The target is a DUF4398 domain-containing protein from Pseudomonadaceae.

Target sequence: MSMNTFKSPLTRFQLPKFAAVALGGVLIAGCAGNPPTEQFALTESAVRSAVSAEATEYSAVEMRAAQEKWKQAEMEMQEKNYEQARMLAEQAEMDARVAERKARAAKTQRAVEDAKKGIQELREEGMRGTQ

Starting minibinder sequence: SEETRRRRGEAVRRATQRLQRIARENPGATPSQLADLLGDAFDQFIEENADIINAEAINAVLSVIPRLINERMAAARQ

The predicted pose of the binder on its target:
Amino acid sequence: MSMNTFKSPLTRFQLPKFAAVALGGVLIAGCAGNPPTEQFALTESAVRSAVSAEATEYSAVEMRAAQEKWKQAEMEMQEKNYEQARMLAEQAEMDARVAERKARAAKTQRAVEDAKKGIQELREEGMRGTQ
Amino acid sequence: SEETRRRRGEAVRRATQRLQRIARENPGATPSQLADLLGDAFDQFIEENADIINAEAINAVLSVIPRLINERMAAARQ
Repeated sequence: MSMNTFKSPLTRFQLPKFAAVALGGVLIAGCAGNPPTEQFALTESAVRSAVSAEATEYSAVEMRAAQEKWKQAEMEMQEKNYEQARMLAEQAEMDARVAERKARAAKTQRAVEDAKKGIQELREEGMRGTQ
Repeated sequence: SEETRRRRGEAVRRATQRLQRIARENPGATPSQLADLLGDAFDQFIEENADIINAEAINAVLSVIPRLINERMAAARQ
């Protein structure tokens, strides 16, 4: 199993130039899977929707998690690691959809709080005016 | 207010149960389709309870969504 062919000298020979030659042959076997274009479209759409909902402001932690996974998915896609790219993109889509929902809910909560505060200020002003 | 806290707790429990029911009743939904269904139910929880929600209630109900979706994603790999 651990053949002596993997000894240190051969490990040092794992320089990119030798890997590049082997990868050239692997490119011919590029039938190693289909790029996850449908999942990437879903994730891109979810990330855009989260940005439109202002998740960067109202759901910053969740939005950052989504964007970091999305960036990782794009890197794996460029390296043709399609299964890993698909998995990361799926996770990024879910994180972005959670971020979008949280952002809308936080904006709703904020708007209700602001309205309540404004009504209370009007009541206090009206009470002072009746003295 | 004690009444507001009571109403909020009831709303959170009902919303959580509804999310769980939606996942059970839609076993054929993909993770993306389930996310849509759960998200719509979450939006309804927010709309119906806007006068009593706070950050804690939002996070409590919202936290159920990733759990249910992750379960669906794990099942899809089987």

All structures and binding outcomes described here are computed predictions, not measurements.

Does Thr30→Ser weaken the interaction between the binder and the target?

Prediction: Yes, it weakens the interaction. The binder's Thr30 sits in a loop and has no steady contact with the target, nor does serine. Elsewhere, the binder's Asp43 stops packing against the target's Arg101, but the contacts do not explain how losing a methyl group causes this. The starting design remains the incumbent, the best design so far.

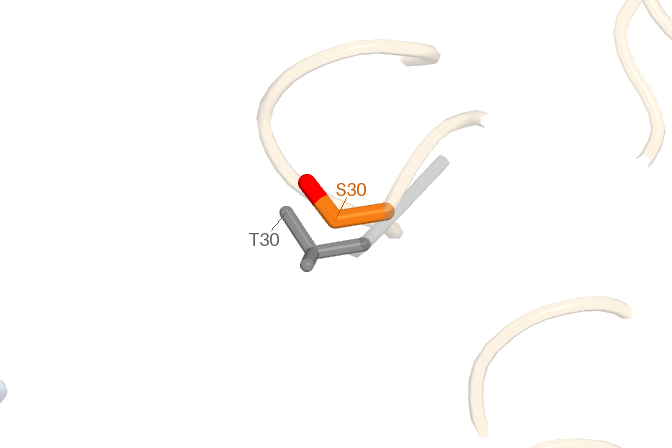
Thr30→Ser, with no target residue near enough to draw; close-ups show the old side chain in gray, the new one in orange and target residues in blue. These views use one predicted model apiece and draw its polar contacts as dashes; the description keeps to bonds found in a majority of the models.

Does the binder bind the target better with Ile58→Val?

Prediction: No, far worse. Ile58, on the binder's third helix, packs against the target's Ala105 and Gln109. Valine, one carbon smaller, only grazes Ala105, and the binder's Asp43 loses its packing on the target's Arg101. This spot seems to need a close fit that valine cannot supply.

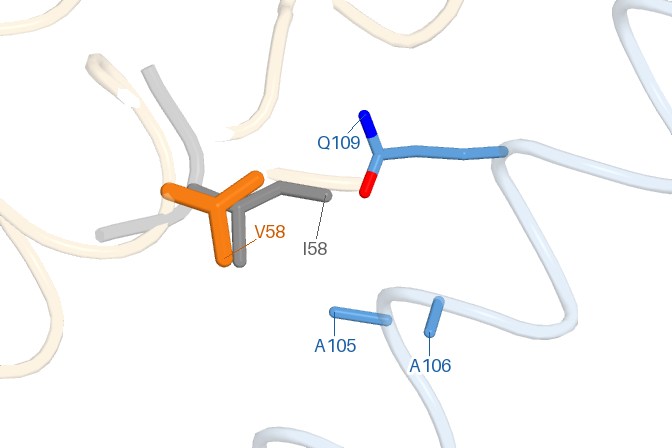
Ile58→Val beside the target's Ala105, Ala106 and Gln109.

Is the Arg77→Tyr mutant a stronger binder than the incumbent, or a weaker one?

Prediction: Neither; it binds about equally. Near the end of the binder's third helix, Arg77 packs on the target's Met87 and forms a salt bridge with its Glu90. Tyrosine keeps the packing and hydrogen-bonds to Glu90 instead, so a positive charge appears optional here. The incumbent stays.

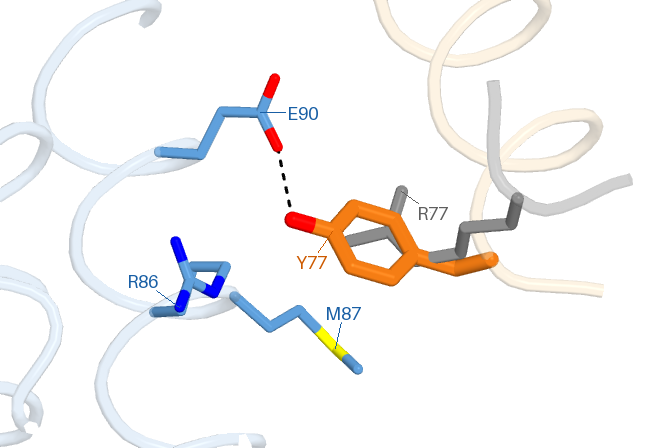
Arg77→Tyr with the target's Arg86, Met87 and Glu90.

In short, what is the expected effect of Phe42→Glu on binding?

Prediction: It is expected to diminish binding greatly. Phe42, on the binder's second helix, packs against the target's Arg101 and Ala105. Glutamate still lies against Arg101 and forms a salt bridge with it, but leaves Ala105. The binder also loses Asp40's salt bridge and Asp43's packing with that arginine, along with Asp51's backbone hydrogen bond to the target's Lys116. A new charge pair seems a poor trade for a well-seated nonpolar ring.

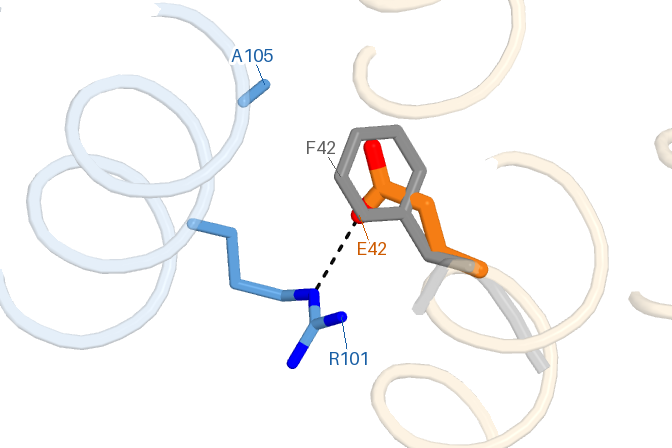
Phe42→Glu next to the target's Arg101 and Ala105.

Suppose a colleague thinks the Phe42→Tyr mutant binds more poorly than the incumbent. Is that true?

Prediction: Yes, much more poorly. Tyrosine adds only a hydroxyl to the binder's ring, yet it packs on the target's Arg101 alone and loses Ala105. New packing between the binder's Met73 and the target's Gln91 does not compensate. As with glutamate, the likely trouble is a polar group where a nonpolar one fits.

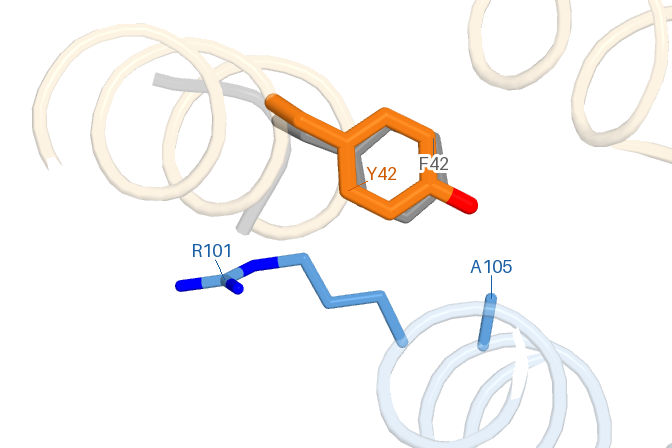
Phe42→Tyr next to the target's Arg101 and Ala105.

Does Ile58→Asp weaken the interaction?

Prediction: Yes, severely. Where the binder's isoleucine packs on the target's Ala105 and Gln109, the mutant has no reliably modelled placement, so its contacts cannot be read. Aspartate is shorter and charged, and probably both spoils the fit and resists being shielded from water.

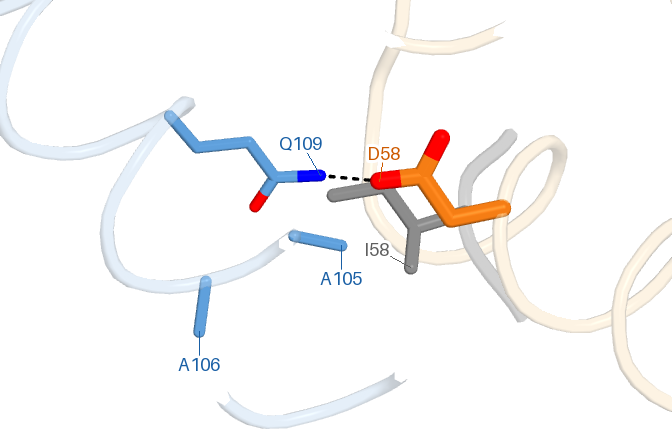
Ile58→Asp with the target's Ala105, Ala106 and Gln109.

Does the binder bind better with Asp40→Val?

Prediction: Yes, better. Asp40, on the binder's second helix, forms a salt bridge with the target's Arg101, whereas valine only brushes that residue. The contacts do not explain the gain. The bridge may be worth little because the binder's Asp43 already pairs with the same arginine. This mutant becomes the incumbent, and Val40 is carried forward.

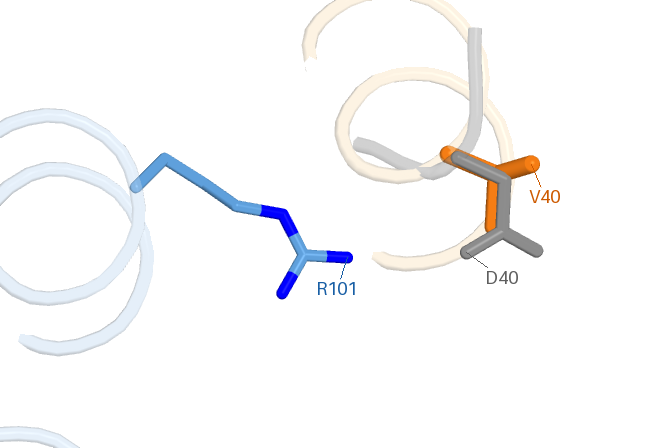
Asp40→Val near the target's Arg101.

Which better describes the Ser32→Val mutant: stronger than the incumbent, or weaker?

Prediction: Much weaker. Ser32, early in the binder's second helix, hydrogen-bonds to the target's Glu93. Valine has no hydroxyl to do so and makes only glancing contact with the target's Met94 and Arg97. The binder's Pro66 and Asn70 also come off Met94, and its Asp43 loses a salt bridge to the target's Arg104. A small polar side chain appears to help seat this end of the helix.

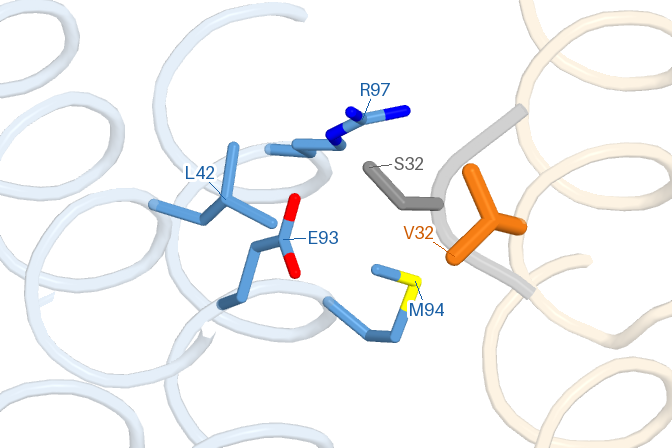
Ser32→Val among the target's Leu42, Glu93, Met94 and Arg97.

Briefly, what should Asp43→Leu do to binding?

Prediction: It is expected to diminish binding sharply. Asp43, on the binder's second helix, packs on the target's Arg101 and forms salt bridges with both it and Arg104. With leucine, no dependable bound arrangement emerges. Unlike the acid at binder position 40, this one seems necessary, probably to balance the target's positive charge.

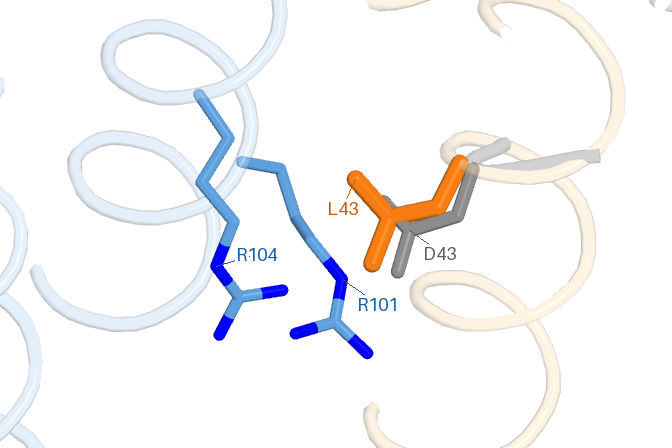
Asp43→Leu, laid onto the earlier design's pose, with the target's Arg101 and Arg104.

Would a colleague be right that the Leu62→Glu mutant binds more poorly than the incumbent?

Prediction: Yes, far more poorly. Leu62, on the binder's third helix, packs against the target's Val98 and Lys102. Glutamate might seem a natural partner for the lysine, but it makes no lasting target contact and the binder shifts position. The binder's Ser32 loses its hydrogen bond to the target's Glu93, and its Gly39 and Asp43 lose a backbone hydrogen bond and packing, respectively, with the target's Arg101. A negative charge is probably costly against this nonpolar surface.

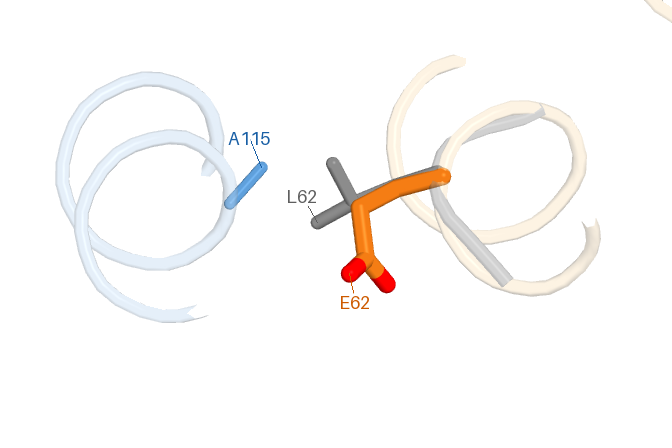
Leu62→Glu, with the old binder laid onto the new pose and the target's Ala115 drawn.

Does Ile58→Leu weaken the interaction?

Prediction: Yes, drastically. Leucine has the same atoms as isoleucine but branches farther from the backbone. The binder's packing on the target's Ala105 and Gln109 gives way to a complex too uncertain to interpret. Taken with valine and aspartate, this suggests that the position needs isoleucine's particular shape as well as its nonpolar character.

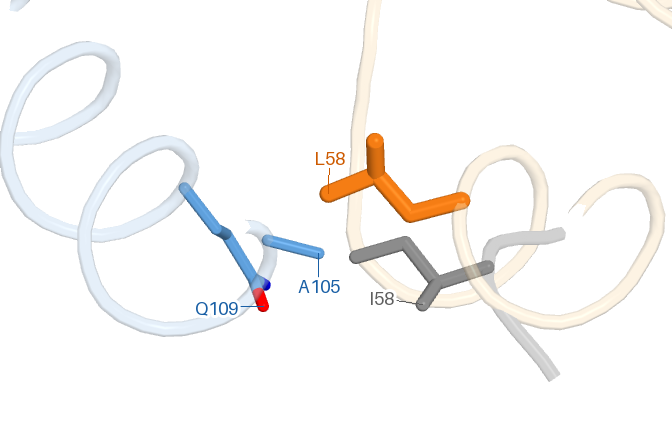
Ile58→Leu beside the target's Ala105 and Gln109.

Does the binder bind better with Asp43→Pro?

Prediction: No, far worse. Proline cannot form the salt bridges that the binder's aspartate makes with the target's Arg101 and Arg104, and the mutant finds no convincing position on the target. Proline may also distort the helix, but leucine suits helices and fares badly too, so the missing charge is the likelier common cause.

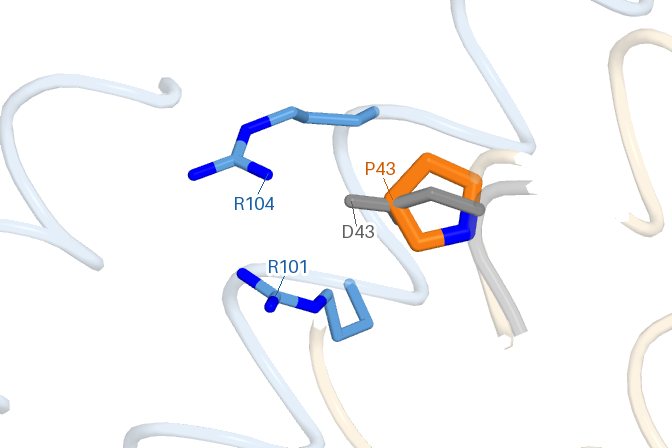
Asp43→Pro, laid onto the earlier design's pose, with the target's Arg101 and Arg104.

Is the Ile53→Val mutant stronger or weaker than the incumbent?

Prediction: Neither; binding is about equivalent. Ile53, in the loop between the binder's second and third helices, packs on the target's Gln109, which valine hardly reaches. The trimming that is so costly at binder position 58 is tolerated here, suggesting that this contact contributes little. The incumbent keeps Ile53.

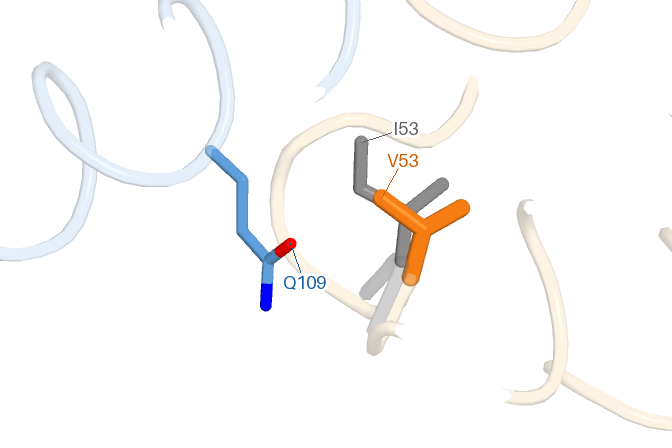
Ile53→Val near the target's Gln109.

What is the expected effect of Ala35→Met?

Prediction: It is expected to enhance binding. In the incumbent, Ala35 on the binder's second helix just skims the target's Arg97. Methionine packs against the target's Met94, Arg97 and Val98, its long, flexible side chain plausibly covering nonpolar surface that alanine leaves unused.

The binder's Ser32 also switches its hydrogen bond from the target's Glu93 to Arg97. The gain comes even though the binder's Asp43 loses its bridge to the target's Arg104 and its Pro66 leaves the target's Met94. This mutant, carrying Met35 and Val40, becomes the incumbent.

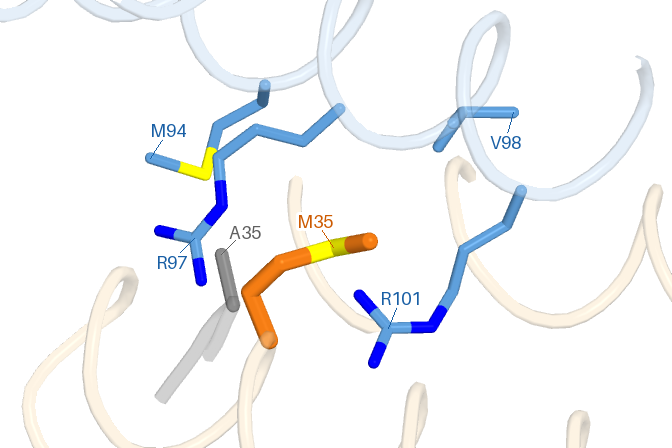
Ala35→Met among the target's Met94, Arg97, Val98 and Arg101.

A colleague suspects that the Asn59→Asp mutant binds more poorly than the incumbent. Does it?

Prediction: No, binding is comparable. Asn59, on the binder's third helix, hydrogen-bonds to the target's Lys102. Aspartate makes this a salt bridge, but also brings a negative charge close to the target's Glu62. Attraction and repulsion may roughly cancel. The mutation is not kept.

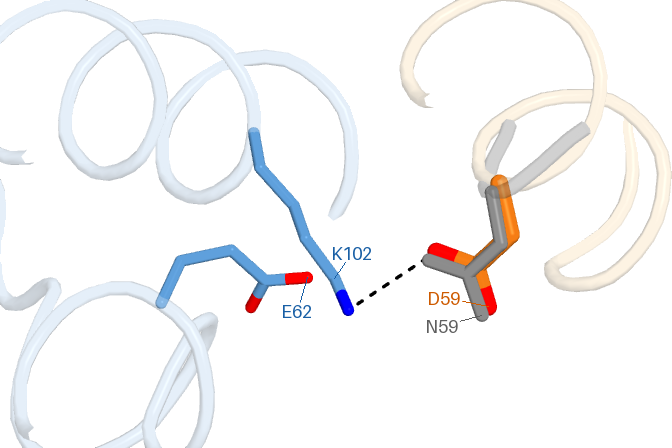
Asn59→Asp with the target's Glu62 and Lys102.

Does Ile65→Asn weaken the interaction?

Prediction: No, the interaction is essentially unaffected. Ile65, on the binder's third helix, has only a faint contact with the target's Val98, and asparagine has no steady one, so there seems little to lose. Nearby contacts rearrange: the binder's Ser32 returns to the target's Glu93, its Met35 trades the target's Val98 for Glu93, and its Pro66 regains the target's Met94. The incumbent is unchanged.

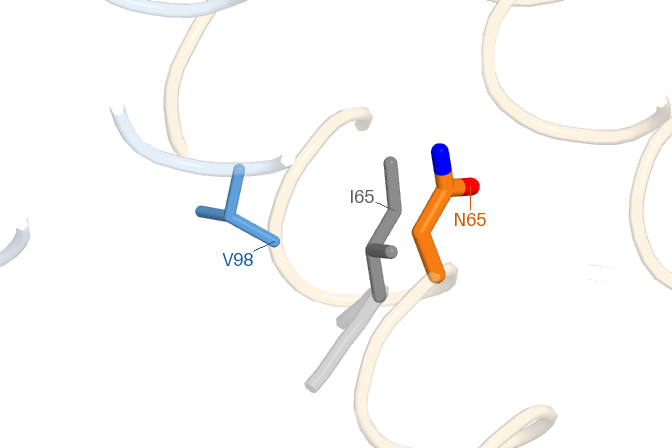
Ile65→Asn near the target's Val98.

Does the binder bind better with Leu62→Ala?

Prediction: No, about the same. Alanine keeps leucine's packing on the target's Lys102 but gives up Val98, which the binder's Ile65 now packs against, perhaps compensating. Glutamate's poor showing here therefore looks more like a matter of charge than of lost bulk, although that mutant lacks Met35. Leu62 stays.

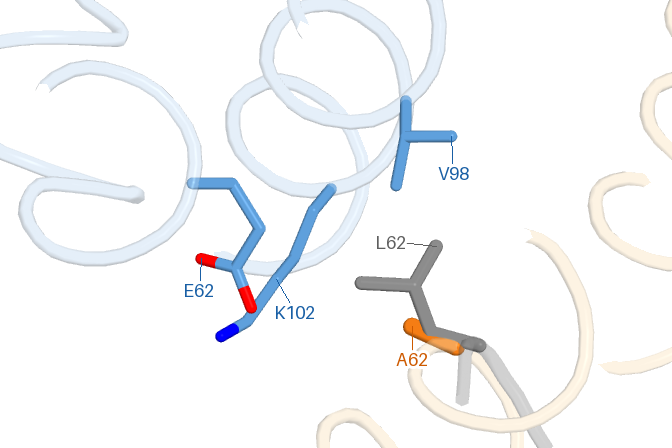
Leu62→Ala with the target's Glu62, Val98 and Lys102.

With Met35 and Val40 in place, is the Phe42→Glu mutant stronger or weaker than the incumbent?

Prediction: Weaker. Glutamate again forms a salt bridge with the target's Arg101, but loses the ring's packing on both Arg101 and Ala105. The binder's Ile46 comes off the target's Ala105 and Thr108, and its Asp51 loses the backbone hydrogen bond to the target's Lys116. The penalty is smaller than before, but phenylalanine still appears to support the neighboring contacts.

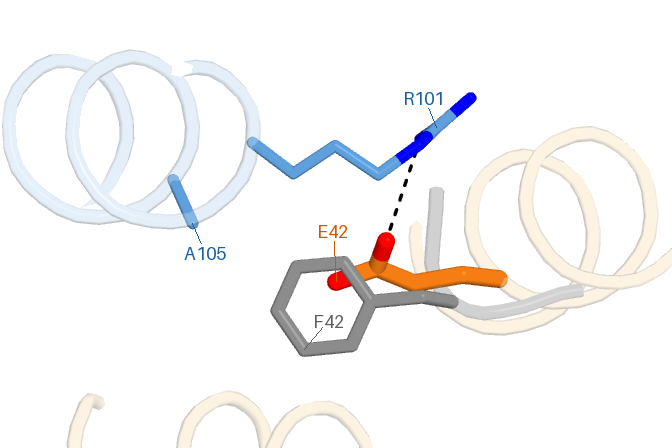
Phe42→Glu beside the target's Arg101 and Ala105.

The best design overall carries Asp40→Val and Ala35→Met. It has a confidently modelled interface and is predicted to bind far better than the starting design.

Final sequence: SEETRRRRGEAVRRATQRLQRIARENPGATPSQLMDLLGVAFDQFIEENADIINAEAINAVLSVIPRLINERMAAARQ

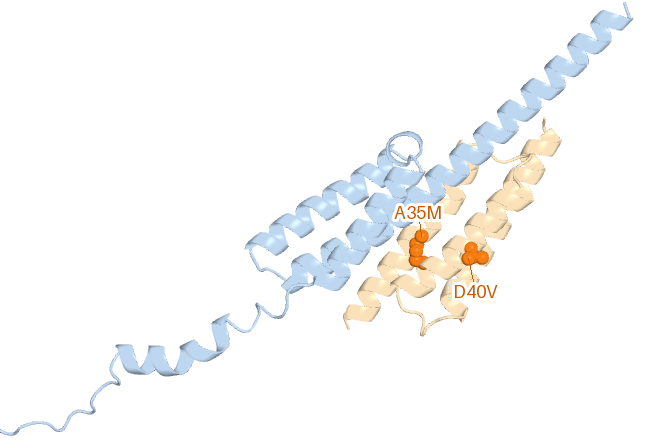
The final complex, with the target in pale blue, the binder in pale orange and the side chains that differ from the start as orange spheres.

The predictions favor a binder that lays two helices along the target's helical surface from Met87 to Lys116, with closely fitted nonpolar side chains at the center. The binder's Phe42 and Ile58 meet the target around Ala105, and even near relatives of these residues are heavily penalized. At binder position 35, methionine is favored over alanine, reaching the target's Met94, Arg97 and Val98. Position 62 accepts leucine or alanine. The binder's Ile46, Pro66, Ile69 and Met73 add packing, though their individual importance is untested.

Among the binder's polar residues, the predictions favor an acid at position 43, facing the target's Arg101, and a small hydrogen-bonding residue at 32. Position 40 does better with valine than with aspartate, while 53, 59, 65 and 77 each tolerate the substitution tried. The changes to avoid are reshaping Ile58, making position 42 polar, putting a negative charge at 62, and stripping the polar groups from Ser32 or Asp43. On this target, an extra salt bridge is not predicted to make up for lost packing.